# Minibinder substitutions against a sigma-70 region 2 protein

Target sequence: MYSSDPDKKDLIEMARKGQKQAFSQLVKMYYGLVMHFLLDRGLGHADAEDIAQETFLKAYSKVHQLSSAGSFAGWLLRIARNVWIDRFRKLQRQKNHTEESDLDELFESRSPEVIALDNAAVYDVYSTLKPRETVIIDLRVFQQLSFSEIAEIIGSKESNVRLIFHRTMKRLRNQSKENLK

Starting binder, 75 residues: MEEELKELWRKIVASGEGVTDEAVEEAMRILGLDVSDLDQAFIVYMRLLFLYQMDKKVGPVDEDAVVKSLMEVVQ

Modelled complex:
Amino acid sequence: MYSSDPDKKDLIEMARKGQKQAFSQLVKMYYGLVMHFLLDRGLGHADAEDIAQETFLKAYSKVHQLSSAGSFAGWLLRIARNVWIDRFRKLQRQKNHTEESDLDELFESRSPEVIALDNAAVYDVYSTLKPRETVIIDLRVFQQLSFSEIAEIIGSKESNVRLIFHRTMKRLRNQSKENLK
Amino acid sequence: MEEELKELWRKIVASGEGVTDEAVEEAMRILGLDVSDLDQAFIVYMRLLFLYQMDKKVGPVDEDAVVKSLMEVVQ
């Protein structure tokens, strides 16, 4: 999330120009967010992984159309939501399949442990959070979306998003203080 | 602004006390944010907490990365 490598804005611009390796790095950076968003929808891990892979395939094909009008995270999660809606109806009756050829190029040597959490050791705080809490914290703090934007993306009321954000923040601050005692 | 944020970060790391309310208020003052804005205070706190956890669990965080992260709050 924070690294000495190319800045997130630079990676997005390079990906908009068609650079596959730049988009592959964006996949690494955002895979966890997409997964937590899908898990918050009640999906099992296998189904969430399938939908996440389709999400990034579609995002890759559409990234050249990305405007500066919104955040990359918001744009990406809207794609994930649409894929989830389309697949959810099918999942109730039949199995889904994802086209793998383009995904192999975009993911490079992606493995299940990377899909779970790329920076799990750094995000011990996230390991105690529910998927909805993780999504709200990431979107508000690191992607700088407004509470109203987050509420629209995850399908909740803004007042509920604010409540979850503040309660989660208080819990995390208490945990930090306990560790220092 | 940048040097003030780096000096604050060095104090946070050296204290070993984690990210205190006082550190958050000082960061907000340096950034020109209203210290009574609870939403912004939580955002500054979480960005500092994330960097602090990285510093403790992975290794020393680049001070330029700290400055970049905090300056993003003011867009």
């Amino acid at each position: 999330m924070y690294s000495s490598d190319p800045d997130k804005k630079d990676l997005i611009e390079m990906a908009r120009k068609g650079q596959k390796q730049a988009f592959s790095q964006l996949v690494k950076m955002y895979y966890g967010l997409v997964m937590h968003f899908l898990l918050d929808r009640g999906l099992g891990h296998a189904d969430a992984e399938d939908i996440a892979q389709e999400t990034f395939l579609k995002a890759y094909s559409k990234v050249h159309q990305l405007s500066s009008a919104g955040s990359f995270a918001g744009w990406l999660l809207r794609i994930a939501r649409n894929v989830w809606i389309d697949r959810f109806r099918k999942l109730q009756r039949q199995k889904n399949h994802t086209e793998e050829s383009d995904l192999d190029e975009l993911f490079e040597s992606r493995s299940p442990e990377v899909i779970a959490l790329d920076n799990a050791a750094v995000y011990d705080v996230y390991s105690t959070l529910k998927p909805r809490e993780t999504v709200i914290i990431d979107l508000r703090v690191f992607q700088q979306l407004s509470f109203s934007e987050i509420a629209e993306i995850i399908g909740s009321k803004e007042s509920n998003v604010r409540l979850i954000f503040h309660r989660t923040m208080k819990r995390l601050r208490n945990q930090s203080k306990e560790n220092l005692k | 602004m940048e040097e003030e944020l780096k000096e604050l970060w060095r104090k946070i790391v050296a204290s070993g006390e984690g990210v205190t309310d006082e550190a958050v208020e000082e960061a907000m003052r340096i950034l020109g944010l209203d210290v009574s804005d609870l939403d912004q205070a939580f955002i500054v706190y979480m960005r500092l907490l994330f960097l602090y956890q990285m510093d403790k669990k992975v290794g020393p965080v680049d001070e330029d990365a700290v400055v970049k992260s905090l300056m993003e709050v003011v867009q």

The target was an RNA polymerase sigma-70 region 2 domain-containing protein from unclassified Candidatus Riflebacteria, possibly just one domain of it. The site was largely helical, with nonpolar target residues such as V122, V141, F142, F165 and M169 alongside the polar D124, Q144, H166 and R173. The binder met it mainly through helix 3, with further contacts from helices 2 and 4.

All structures and binding effects described here, however plausible, were computed rather than measured. Each variant was built from the best design so far and compared with it.

## 1. D21T

Binder D21, in helix 2, formed a salt bridge with target R173. Predicted affinity fell sharply with D21T, and the variant could not be placed reliably on the target. Threonine is neutral, so the lost charge pairing was the likely cause. The starting design was kept.

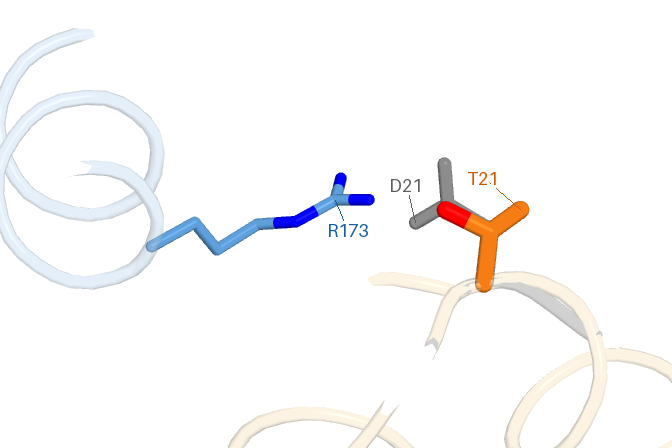
D21T near target R173, overlaid on the earlier pose, with the old side chain gray, the new one orange and target residues blue. In every panel, a dashed line is a polar contact in that particular model; the discussion ignores those that don't recur across predictions.

## 2. I43D and M46F

In binder helix 3, I43 rested against target V141, and M46 against V141 and L172. Together, I43D and M46F greatly reduced modelled target engagement, leaving no trustworthy binding arrangement. A charge on a nonpolar patch or a rigid ring in a tight space could each have been responsible. Neither substitution was retained.

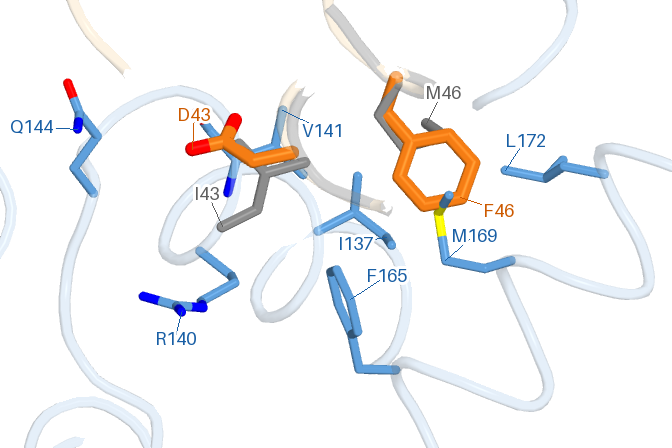
I43D and M46F, overlaid on the earlier pose, near target V141, M169 and L172.

## 3. M54L

Binder M54, further along helix 3, lay against target V122. After M54L, the modelled interface was about as stable as before. The leucine only grazed target Y2, which suggested that methionine's contact with V122 contributed little. M54 stayed.

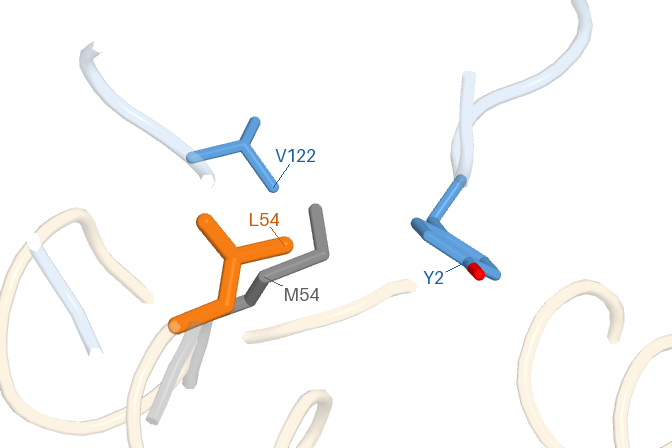
M54L with target Y2 and V122.

## 4. I43D

This variant changed only binder I43, the nonpolar partner of target V141. I43D was predicted to weaken binding severely, and the complex became too uncertain to interpret. Aspartate probably paid a cost for shedding water beside valine while offering little hydrophobic surface. It was enough to account for variant 2, leaving M46F unjudged, and was discarded.

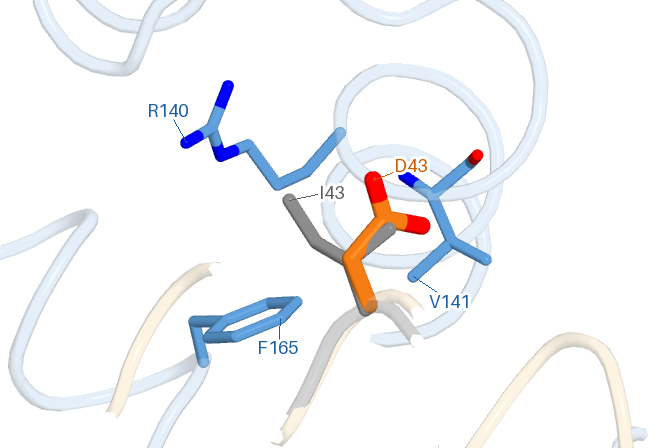
I43D, overlaid on the earlier pose, near target R140, V141 and F165.

## 5. F42R and S69N

Binder F42, in helix 3, sat against target F165 and M169, while binder S69, in helix 4, had no consistent partner. With F42R and S69N, computed affinity dropped steeply and no dependable pose emerged. Replacing an aromatic ring with a charge on a nonpolar patch seemed the likelier cause, though neither change was tested alone. Both were dropped.

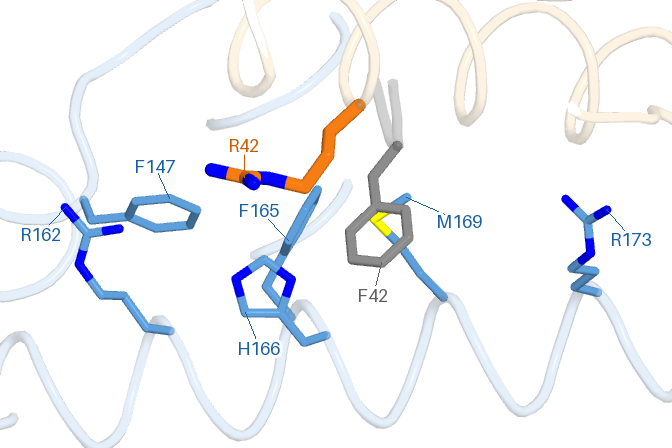
F42R with target F165, H166, M169 and R173.

## 6. E72S

Binder E72, in helix 4, made a backbone hydrogen bond to target Q144. Predicted engagement after E72S was far below that of the best design so far, and the binder's position was unresolved. Serine has the same backbone groups, so that contact did not readily explain the loss. Its weaker helix preference or missing charge may have mattered. E72 stayed.

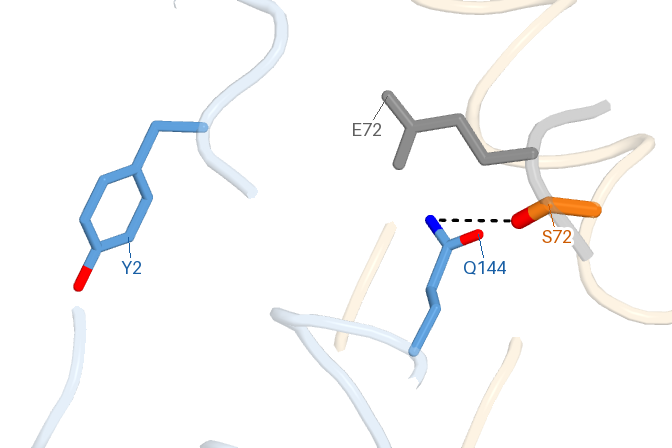
E72S with target Y2 and Q144.

## 7. L49N and F50I

In binder helix 3, L49 brushed target S176, and F50 nestled against target Y2, V122 and F142. The modelled interface with L49N and F50I was less stable.

Binder N49 lightly touched target V125, Y126 and S176. Binder I50 contacted target V122, V125, Y126 and F142, while binder L51 took up contact with target Y2. Since nonpolar contacts persisted, the cost may have come from losing the ring or from putting a polar amide beside valine. The pair was set aside.

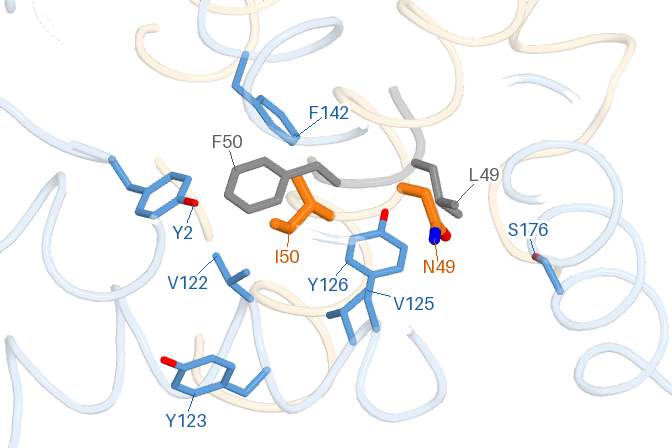
L49N and F50I with target Y2, V122, V125, Y126 and F142.

## 8. I43D and V73Q

Binder I43 leaned on target V141, and binder V73, in helix 4, just reached target Q144. Combining I43D with V73Q was predicted to weaken binding greatly, with no credible placement on the target. I43D had done this alone, so the variant showed only that glutamine did not rescue it. Neither was kept.

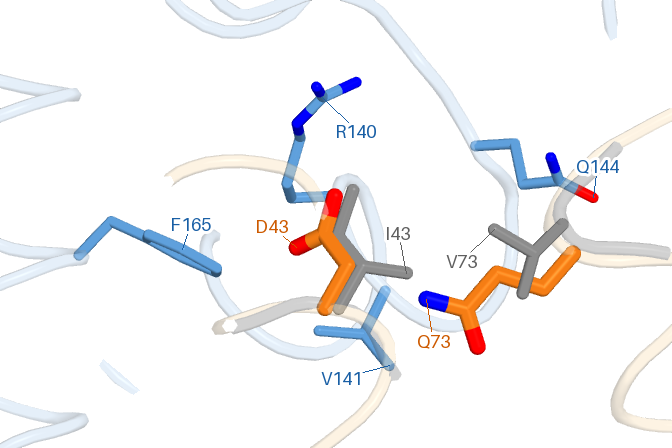
I43D and V73Q, overlaid on the earlier pose, near target V141 and Q144.

## 9. I43E

I43E put a longer acidic side chain where the binder's isoleucine met target V141. Expected affinity declined sharply, and the pose was again uncertain. Extra reach apparently did not make a carboxylate acceptable here, even with target R140 nearby. I43 stayed.

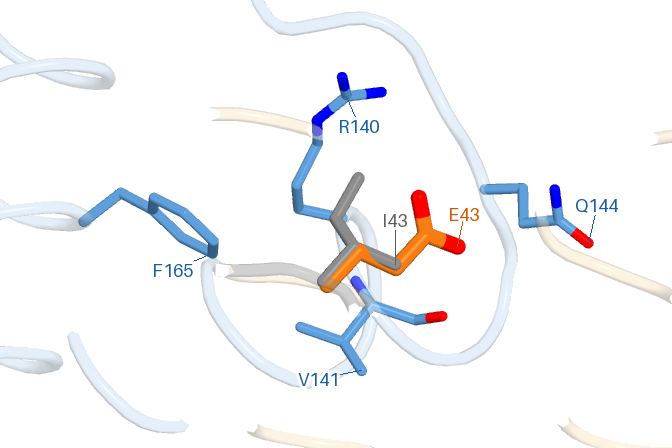
I43E, overlaid on the earlier pose, near target R140, V141 and F165.

## 10. K57L

Binder K57, in helix 3, formed a salt bridge with target D124. K57L greatly reduced predicted engagement and gave no reliable complex. Leucine cannot pair with a carboxylate, which probably explained the loss in this design. The lysine was kept.

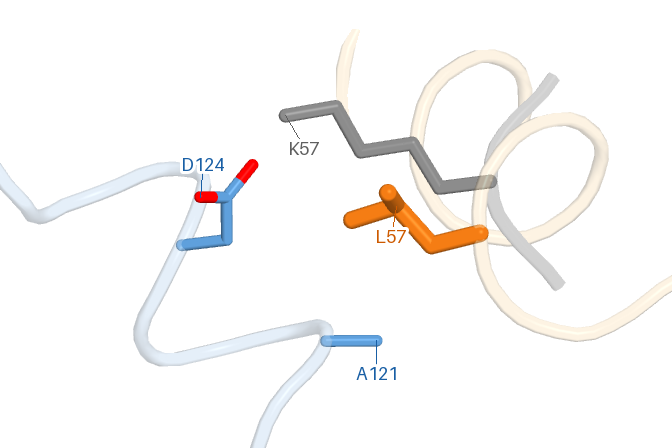
K57L with target A121 and D124.

## 11. D39N and I43R

In binder helix 3, D39 hydrogen-bonded to target H166, one turn from the contact between binder I43 and target V141. With D39N and I43R, the modelled interface was much less stable and its geometry could not be trusted. Arginine may have suited the nonpolar patch as poorly as the acids had, but removing the charge at 39 could also have contributed. Both were discarded.

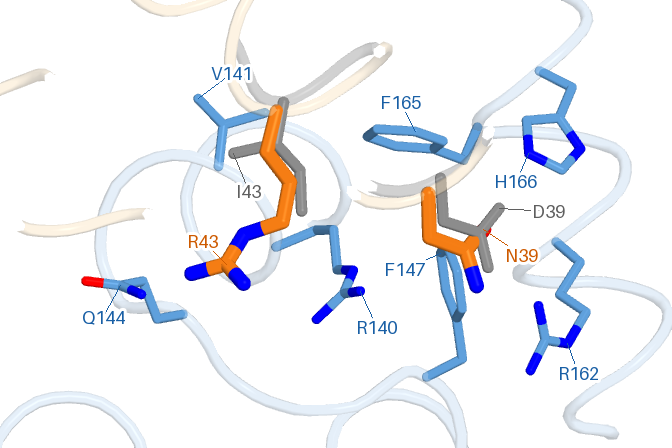
D39N and I43R, overlaid on the earlier pose, near target R140, V141, R162 and H166.

## 12. S69T

Binder S69 had no lasting contact with the target. S69T was predicted to leave binding essentially unchanged. The threonine skimmed target Y2, and binder A65 settled against that same tyrosine. These peripheral contacts apparently added little, and the starting design remained the best so far.

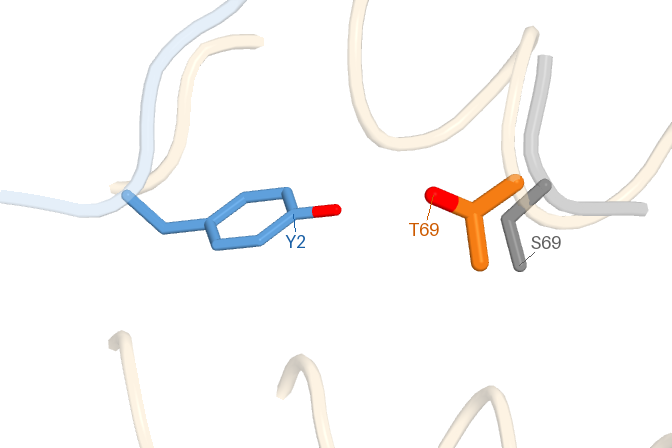
S69T with target Y2.

## 13. E17K and F42Y

Binder E17, in a loop, grazed target L180, while binder F42 lay on target F165 and M169. With E17K and F42Y, predicted affinity improved greatly.

K17 still only grazed L180, whereas Y42 kept the ring's partners and added target H166. Tyrosine plausibly suited a nonpolar patch with a polar edge, but the charge reversal at 17 could also have helped, so the credit belonged to the pair. This became the best design so far.

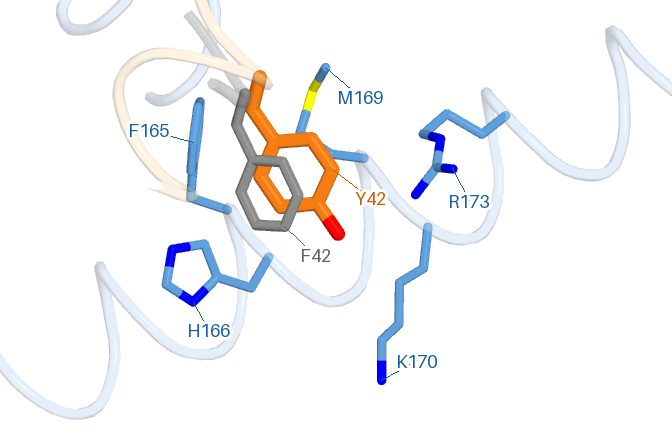
F42Y with target F165, H166, M169 and K170.

## 14. M46G

In the updated design, binder M46 contacted target I137, V141, M169 and L172. M46G increased modelled engagement relative to the best design so far.

The backbone of G46 hydrogen-bonded to target Y123. Binder Y42 gained contact with target K170, binder I43 with target R140, and binder R47 gained a hydrogen bond to the backbone of target F142. Glycine usually destabilizes helices, but removing the side chain may have let this helix seat more closely. M46G was carried forward with E17K and F42Y.

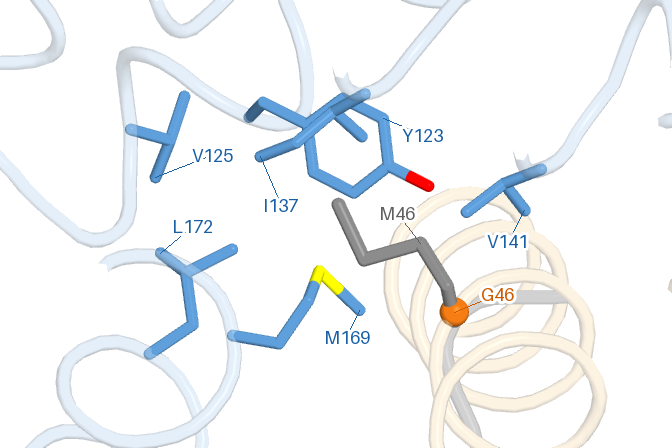
M46G with target Y123, I137, V141, M169 and L172.

## 15. F50Y

Binder F50 now rested on target N119, V122 and F142. After F50Y, the predicted interface was about as stable as before. Tyrosine kept V122 and F142 but not N119, and binder L49 gained contact with target V125. The ring seemed to do the work, with no clear benefit from the hydroxyl. F50 stayed.

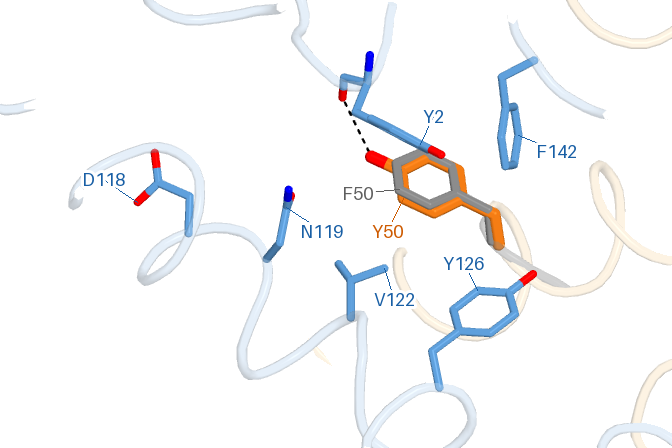
F50Y with target N119, V122 and F142.

## 16. V73W

Binder V73 made only glancing contact with target Q144. V73W was predicted to weaken binding substantially. The tryptophan pressed against target R140 and Q144, and binder L49 reached target V125, but binder R47 lost its hydrogen bond to the backbone of target F142. The bulky ring may have disturbed the seating of helix 3, outweighing its own contacts. It was not kept.

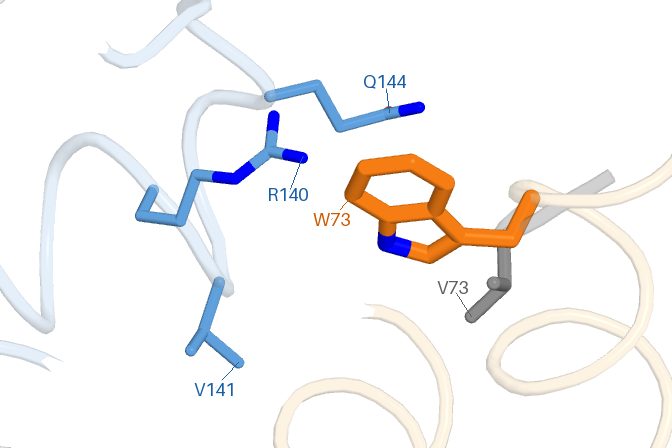
V73W with target R140, V141 and Q144.

## 17. Y42R and V58E

Binder Y42 lay across target F165, H166, M169 and K170, while binder V58, also in helix 3, had no regular partner. Computed affinity fell steeply with Y42R and V58E, and no convincing pose remained. As in variant 5, arginine probably fitted poorly on a nonpolar patch ringed by basic residues, although it was again not isolated. Both were dropped.

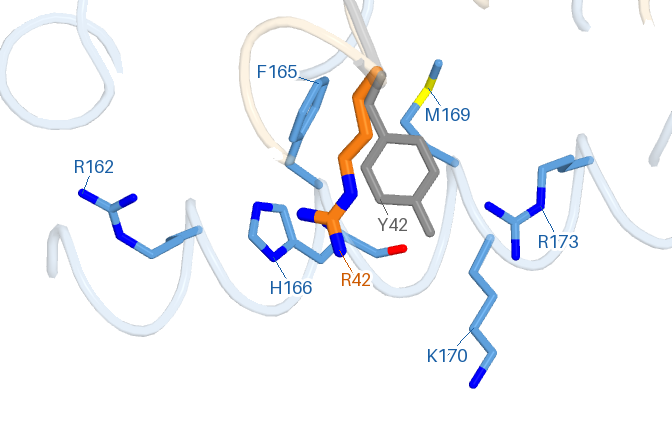
Y42R, overlaid on the earlier pose, near target F165, H166, M169 and K170.

## 18. K17D and Y42E

Binder K17 brushed target L180, and binder Y42 covered the patch around target F165 and M169. K17D with Y42E greatly reduced predicted engagement.

The binder shifted. D17 still brushed L180, while E42 touched F165 and hydrogen-bonded to target H166 but left M169 and K170. Binder D39 traded its links to target R162 and H166 for a salt bridge with target R140, and binder D21 lost its salt bridge with target K177. Losing the ring plausibly drove the shift, though K17D could have contributed. Neither was retained.

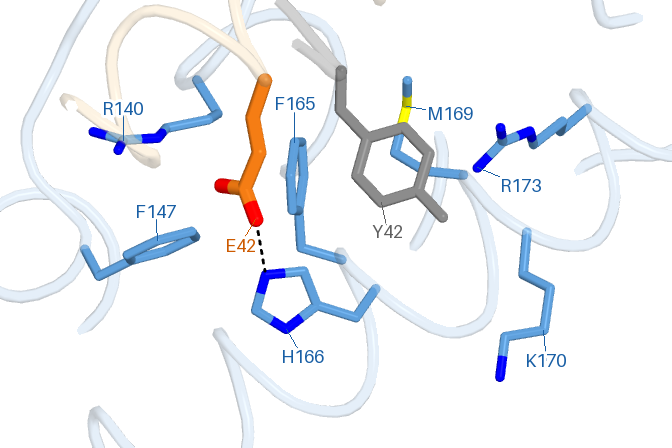
Y42E with target R140, F165, H166, M169 and K170.

## The resulting design

The best design overall was variant 14, carrying E17K, F42Y and M46G. Its interface was modelled with confidence, and it was predicted to bind far better than the starting design.

Final sequence: MEEELKELWRKIVASGKGVTDEAVEEAMRILGLDVSDLDQAYIVYGRLLFLYQMDKKVGPVDEDAVVKSLMEVVQ

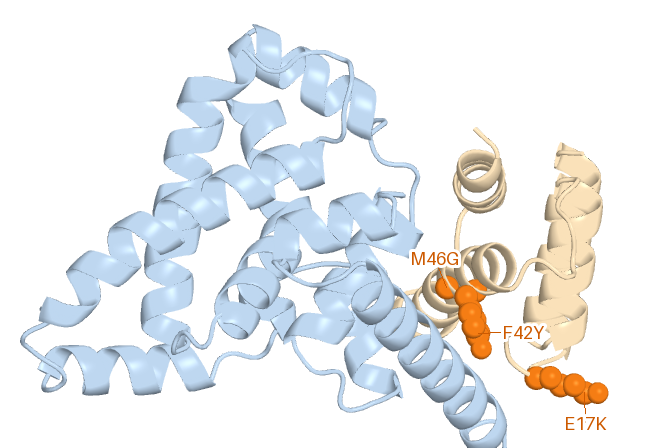
The whole final complex, with the target pale blue, the binder pale orange and side chains that differ from the start shown as orange spheres.

## What this target wants from a binder

The predictions favored binder helix 3 as the core of the interface. It did best with an aromatic ring at 42 over target F165 and M169, specifically tyrosine paired with K17. It also favored nonpolar isoleucine at 43 near target R140 and V141, and glycine at 46 beside target Y123. At 50, phenylalanine and tyrosine served about equally against target V122 and F142.

Polar contacts framed this core. In the final model, binder D21 paired with target R173 and K177, binder D39 engaged target R162 and H166, and binder R47 hydrogen-bonded to the backbone of target V141 and F142. The predictions also favored keeping binder E72 and K57, although that lysine ended up against target V125 rather than paired with D124. Conservative changes at binder positions 54 and 69 made little difference.

The clearest things to avoid were an acid at 43, tryptophan at 73, and the charge-removing substitutions D21T, K57L and E72S. Charged residues at 42, arginine at 43 and the L49N and F50I pair were also disfavored, though each of those substitutions was seen only in combination.